Design review of a nanobody against a BrnT family toxin

The target was a bacterial toxin of the BrnT family, whose members are ribonucleases of toxin–antitoxin systems. The site spanned its N-terminus, a run of loop leading into a strand, neighbouring strands and an acidic turn. Every structure here, and every verdict on whether a mutation strengthened, weakened or maintained binding, came from computation rather than measurement.

Target sequence: MFYEWDDSKAQVNAIKHGVEFKKIGQFDWDTAVVDLDHRKDFVESRYIAAGYIKDRLHIAVFTIRDENVSLIGLLKANSREIKRYEKKT

Starting nanobody, the binder: QVQLVESGGGLVQAGGTLKLSCAASGSISNVLTEAWYRQAPGKQRELVASIIPGRIIEYADSVKGRFTISKDNAENTLYLRMNSLKPEDTAVYYCKAIATRGDDRYIYWGQGTQVTVSS

Computed backbone of the complex, before any changes:
Amino acid sequence: MFYEWDDSKAQVNAIKHGVEFKKIGQFDWDTAVVDLDHRKDFVESRYIAAGYIKDRLHIAVFTIRDENVSLIGLLKANSREIKRYEKKT
Amino acid sequence: QVQLVESGGGLVQAGGTLKLSCAASGSISNVLTEAWYRQAPGKQRELVASIIPGRIIEYADSVKGRFTISKDNAENTLYLRMNSLKPEDTAVYYCKAIATRGDDRYIYWGQGTQVTVSS
């Protein structure tokens, strides 16, 4: 299994953002834009990816552990994030 | 099956430069990570440099400032430019790609190219 997550975090994310973590399996990495999450105090590097699930741009927050994606957050991109993505692509 | 093929290795004197190339025999979709690894005789294979989508680049401490990883998307070729080579860089160099399809991970390795740095 390539994707992993904490079930309690997945539950919180679904309530807060209306997106189930299992949708990450449909994330298009070929056209994704990935940046480092520069927020302070992370023991390990966190990444923020903008990428499509079907026809809708999403934001995934994750770490990489043992070559697996450890998902922390998944939400639909807002208009500002969409504009930022379009400038980079 | 798609295969990764490395080229550009060889014998070089210390202080020299080499540029390694890695080409895929076909297209690989949904690639998350592309990387160079190396394995010296009697040692474990170790990460040298990696690229994550969005051009996030990581280097092993031992090669920072000397090696540069890059990707030519038009030629679908991964590069490793190695400057200021040292005898300690002597190893077989491998390229690696990690792709995903659904929840499944697909790992592609090249066969390796020998780099020998003489003192």

Residues are numbered sequentially along each chain, with no antibody numbering scheme. At the start, the binder's CDR1 lay against the target's F2, W29 and D30, its CDR2 against V34, D35, L36 and Y47, and its CDR3 against F2 and the D66–N68 turn. Each trial mutated the running best and was compared with it.

For trial 1, I98→A in CDR3, the model reported impaired binding. The binder's isoleucine had rested against the target's E67, whereas the alanine variant could not be placed reliably. A glutamate has a short hydrocarbon stem that a nonpolar neighbour can cover, and alanine was probably too small to do so.

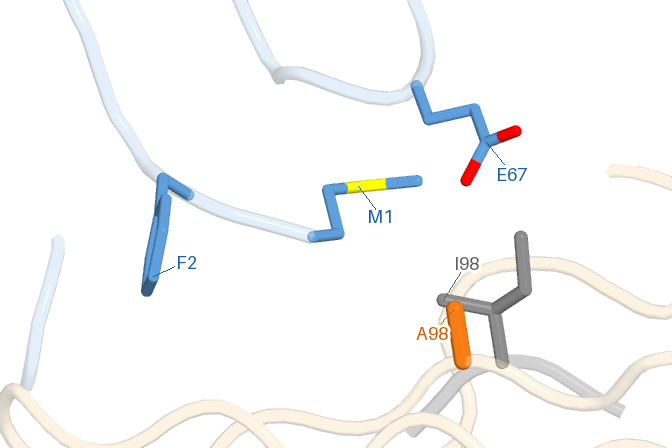
The binder's I98→A near target M1, F2 and E67, with the old side chain gray, the new one orange and target residues blue. The close-ups each come from a single predicted structure, whose polar contacts are dashed; some don't hold up in repeat predictions, and the text doesn't count them.

In trial 2, on G54→R in CDR2, predicted binding was essentially unaffected. The glycine had only grazed the target's A32, V33 and V34, and the arginine hydrogen-bonded to the backbone of target D30. An exposed hydrogen bond often does little more than replace one with water, which may explain the even result. The mutation was not kept.

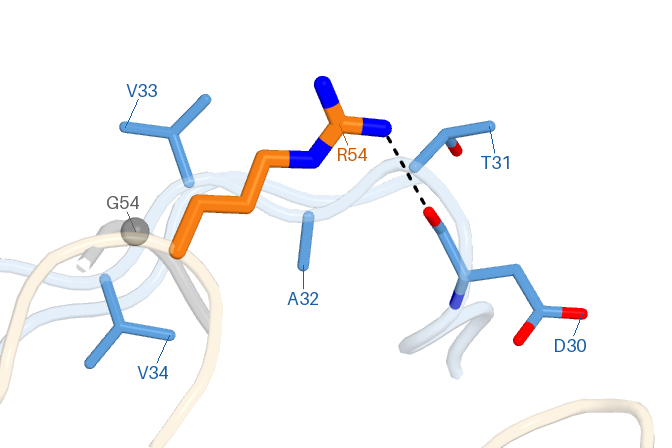
G54→R beside target residues D30 to V34.

Trial 3 grafted A99→V and T100→V onto CDR3, and the predicted grip loosened greatly. The binder's A99 had made no consistent contact with the target, while T100 had leaned on target F2. The variant had no dependable binding geometry. A bulkier residue at 99 might have disturbed the loop's shape, but the trial could not separate the two mutations.

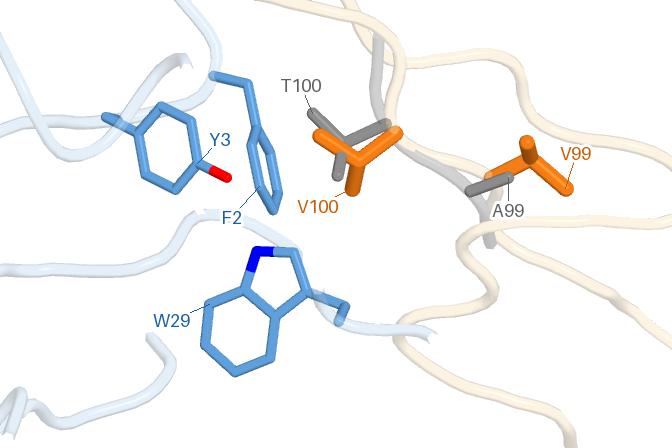
A99→V and T100→V near target F2, Y3 and W29.

Under T100→V and R105→K in CDR3, in trial 4, predicted binding was far better. Valine extended position 100's contact from the target's F2 to Y3. Lysine kept the arginine's contact with target F2 and its hydrogen bond to N68, but gave up those to the backbone of D66 and E67. The binder's D103 also gained hydrogen bonds to the backbone of target F2 and Y3. CDR3 may have settled better along the target's N-terminus, though neither mutation could be credited alone. The pair entered the running best, and its tolerance of V100 cast suspicion on A99→V in trial 3.

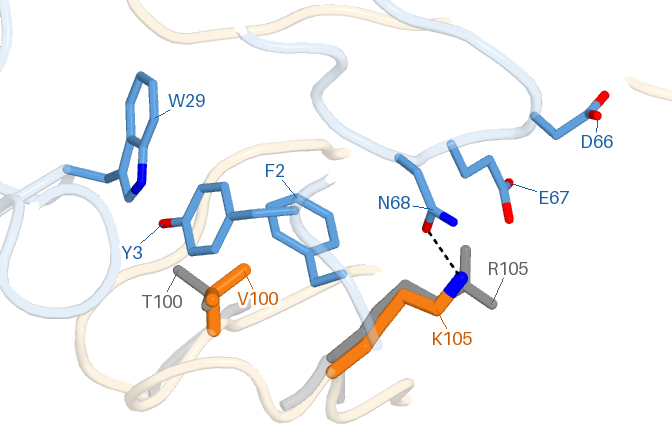
T100→V and R105→K with target F2, Y3, W29 and D66 to N68.

For trial 5, V100→T with K105→E, the model reported severely impaired binding. The valine had touched the target's F2 and Y3, and the lysine F2 and N68, but the variant's placement was too uncertain to yield contacts. Threonine restored the starting residue, so the likelier cause was the negative charge introduced near the target's D66 and E67.

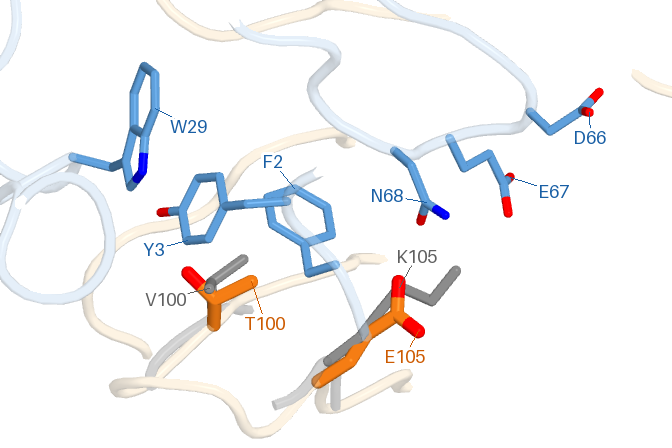
V100→T and K105→E, laid onto the earlier design's pose, with target F2, Y3, W29 and D66 to N68.

In trial 6, on G102→P in CDR3, predicted binding suffered heavily. The glycine had only brushed the target's Y3 and G25, and no trustworthy complex emerged with proline. Such light contacts did not explain the loss. Proline restricts the backbone, and may have prevented the turn that presented the binder's neighbouring D103 to the target.

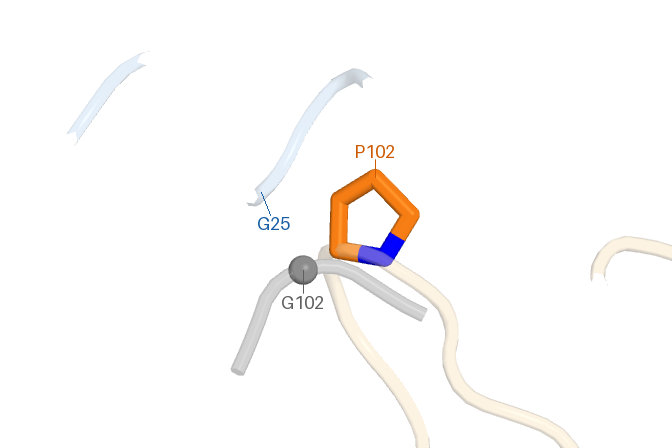
G102→P, laid onto the earlier design's pose, near target G25.

Trial 7 grafted V100→W onto the running best and greatly loosened its predicted grip. Tryptophan kept the valine's contacts with target F2 and Y3 and reached V69 as well. Around it, however, the binder's L32 lost F2, and D103 lost both its contact with target M1 and its backbone pairing with F2. Instead, D103 leaned on F2 and the binder's K105 paired with M1. The large ring appeared to have forced a less favorable arrangement around the target's N-terminus.

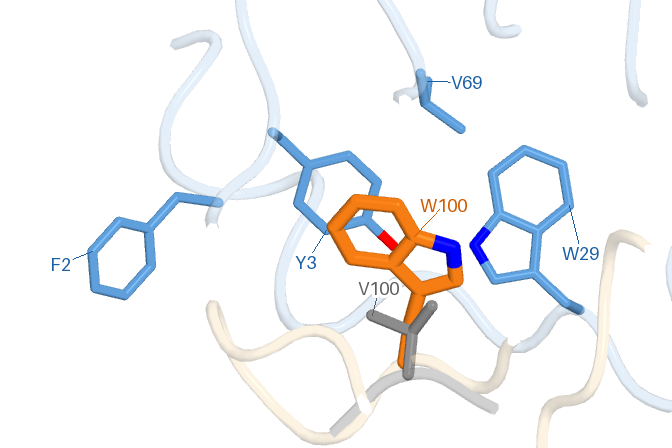
V100→W among target F2, Y3, W29 and V69.

Under I98→D, in trial 8, predicted binding was far worse. Isoleucine's contact with the target's E67 gave way to a complex that could not be modelled with confidence. Aspartate would both remove the nonpolar cover and bring one carboxylate close to another, a plausible double penalty.

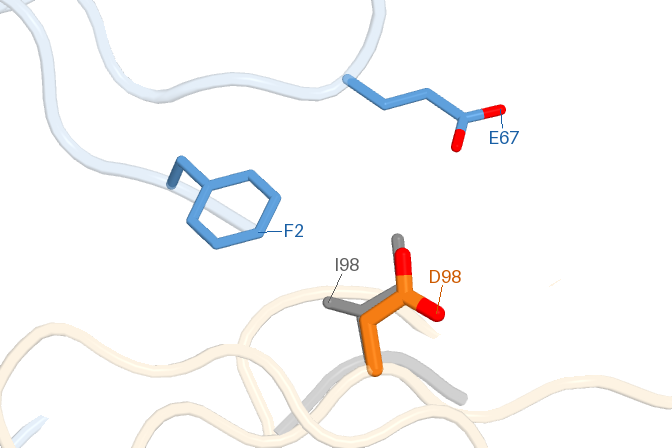
I98→D near target F2 and E67.

For trial 9, R55→Y in CDR2, the model reported roughly unaltered binding. The arginine had lain along the target's D35, L36 and Y47, forming a salt bridge with D35. Tyrosine exchanged that bridge for contact with target V34 and a hydrogen bond to the L36 backbone. Elsewhere, the binder's V31 and D103 lost hydrogen bonds and its I52 lost V34. Gains and losses seemed to cancel, and arginine stayed.

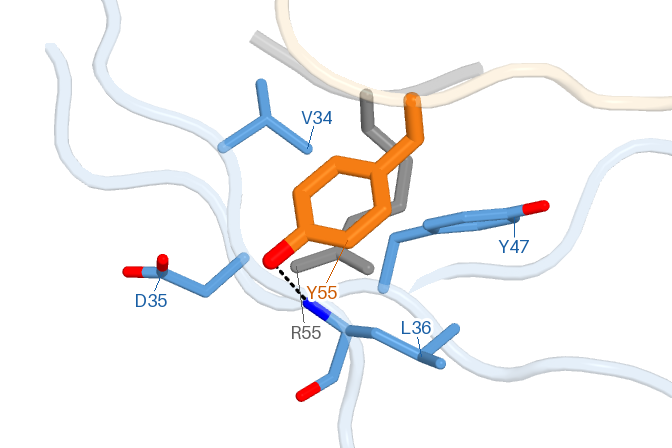
R55→Y against target V34, D35, L36 and Y47.

In trial 10, on L32→I in CDR1, predicted binding hardly changed. Both isomers sat against the target's F2 and W29, as suits a hydrocarbon side chain beside aromatic rings. The binder's V31 lost its hydrogen bond to target D30, and D103 lost some to the backbone of F2 and Y3, with no evident cost. Leucine was retained.

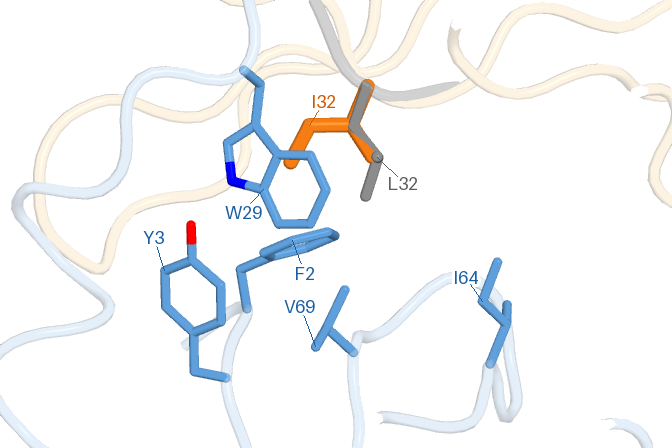
L32→I near target F2, Y3, W29, I64 and V69.

Trial 11 grafted K105→E alone onto the running best, and the predicted grip loosened sharply. The lysine had touched target F2 and hydrogen-bonded to N68, while the glutamate variant found no convincing position. This mutation was therefore sufficient for a loss like that of trial 5. Repulsion from the target's D66 and E67 was the natural inference, since both arginine and lysine had been accommodated here.

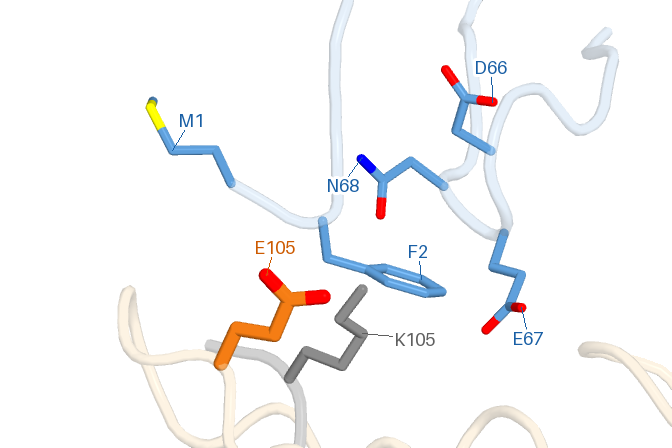
K105→E with target M1, F2 and D66 to N68.

Under I98→T, in trial 12, predicted binding was worse. Threonine is branched like isoleucine but shorter and more polar, and it scarcely reached the target's E67. The binder's framework residue Y37 also lost its hydrogen bond to that glutamate. Taken with alanine and aspartate, this suggested that position 98 needed nonpolar bulk, perhaps to hold E67 in place.

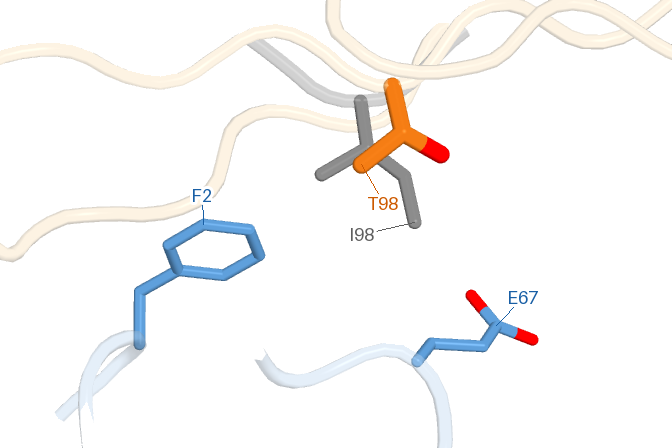
I98→T beside target F2 and E67.

For trial 13, P53→G in CDR2, the model reported improved binding. Proline had pressed against the target's V34, which glycine only skimmed. The binder's R55 gained contact with target V33 and a hydrogen bond to the V34 backbone, though it also approached the like-charged K88. The binder's N30 and V31 lost hydrogen bonds to target F27 and D30 respectively, and I52 lost V34. A freer backbone may have let CDR2 fit the strand better. G53 joined the running best.

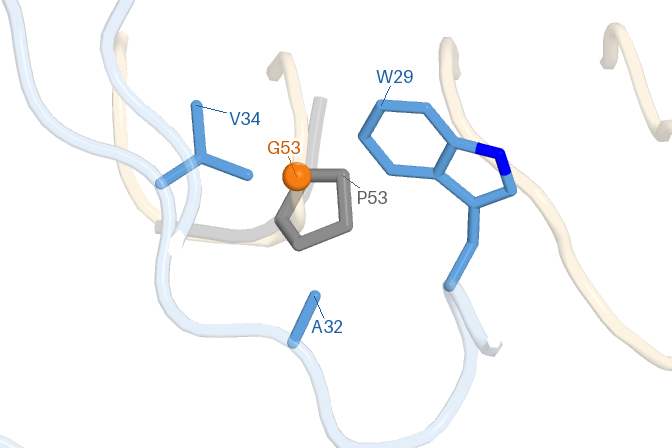
P53→G near target W29, A32 and V34.

In trial 14, on V100→T, predicted binding improved. Valine had by then been touching the target's F2, Y3 and W29, while threonine touched only F2, so the contacts did not account for the gain. Threonine was carried forward, restoring the starting residue. This pointed to R105→K as the useful half of trial 4, although the intervening P53→G left that uncertain.

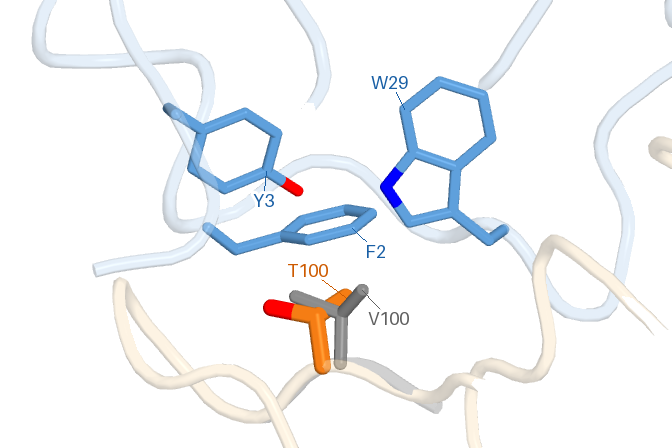
V100→T with target F2, Y3 and W29.

Trial 15 grafted I52→V onto CDR2 and left the predicted grip about the same. Valine preserved the isoleucine's contacts with the target's Y47 and I64, and the binder's K105 added one with target E67. This hydrophobic patch seemed to accept either branched side chain, and the mutation was not adopted.

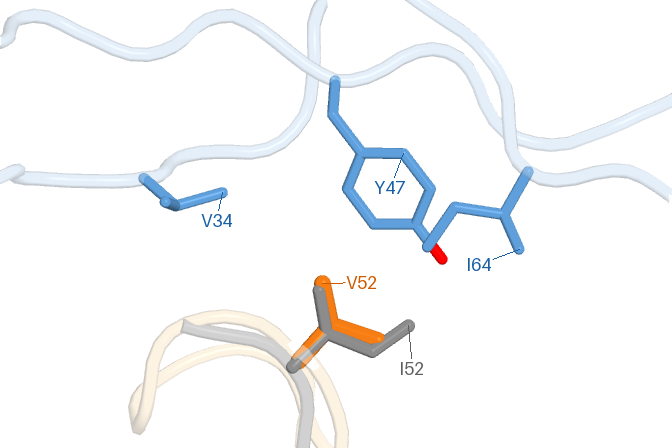
I52→V near target V34, Y47 and I64.

Under I56→T in CDR2 and I98→L in CDR3, in trial 16, predicted binding was far worse. The binder's I56 had covered the target's V34, D35, L36 and Y47. Threonine retained only the Y47 contact and a hydrogen bond to the V34 backbone, while the binder's R55 lost its own bond there. Leucine at 98 kept target E67 and added F2. New contacts from the binder's L32 to target F62 and I64, and from its E58 to S45, did not compensate. Lost hydrophobic cover at 56 was a plausible cause, but neither mutation was tested alone.

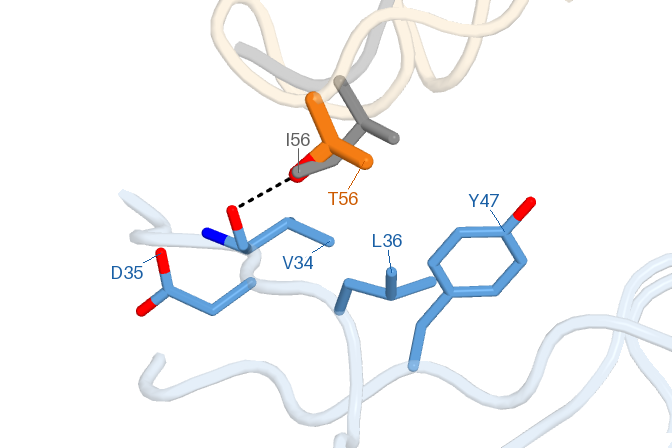
I56→T against target V34, D35, L36 and Y47.

For trial 17, L32→F, the model reported little change in binding. Phenylalanine kept the leucine's contacts with target F2 and W29 and extended to F62, I64 and V69. The binder's N30 and V31 regained their hydrogen bonds to target F27 and D30, but R55 lost its bond to V34 and its salt bridge with D35, while moving away from K88. Fuller packing in CDR1 may have been offset in CDR2, and leucine stayed.

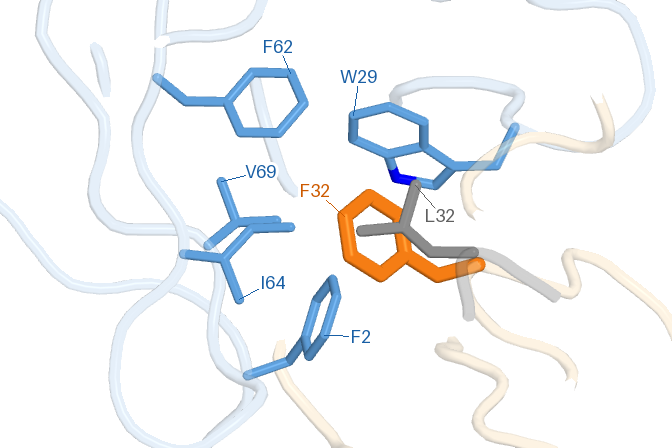
L32→F among target F2, W29, F62, I64 and V69.

The best design overall came from trial 14. It differed from the start only by P53→G and R105→K, had a confidently modelled interface and was predicted to bind far better.

Final sequence: QVQLVESGGGLVQAGGTLKLSCAASGSISNVLTEAWYRQAPGKQRELVASIIGGRIIEYADSVKGRFTISKDNAENTLYLRMNSLKPEDTAVYYCKAIATRGDDKYIYWGQGTQVTVSS

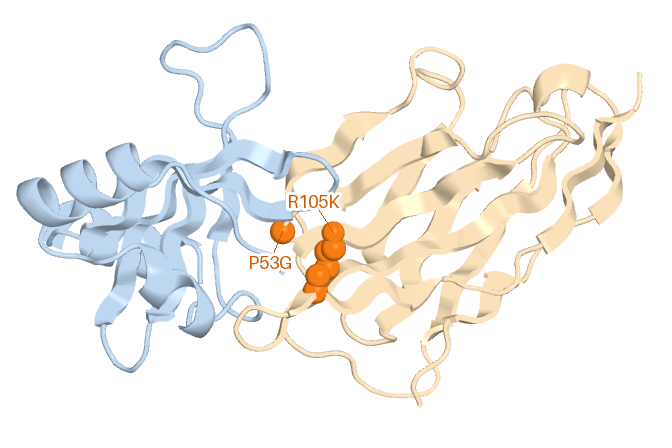
The final complex, with the target pale blue, the binder pale orange and side chains that differ from the start shown as orange spheres.

The predictions favor a binder that surrounds the target's F2 and engages its acidic turn. Around F2, they favor a hydrophobic residue at binder position 32, where leucine, isoleucine and phenylalanine were comparable, a compact residue at 100, preferably threonine in the final setting, and backbone pairing from D103. At the turn, they favor isoleucine at 98 against target E67, alongside the binder's K96 salt bridge and Y37 hydrogen bond, and a positive residue at 105, probably lysine, reaching N68. The binder's N30 holds the target's W29–D30 backbone in the model, though it was never varied.

Along the target's V33–L36 strand and Y47, the predictions favor glycine at binder position 53, a branched hydrophobic residue at 52 and, less certainly, isoleucine at 56. Positions 54 and 55 tolerated the replacements tried. The changes predicted to hurt were acidic residues at 98 or 105, small residues at 98, tryptophan at 100, proline at 102 and possibly valine at 99. Extra contacts alone were a poor guide to predicted binding on this target.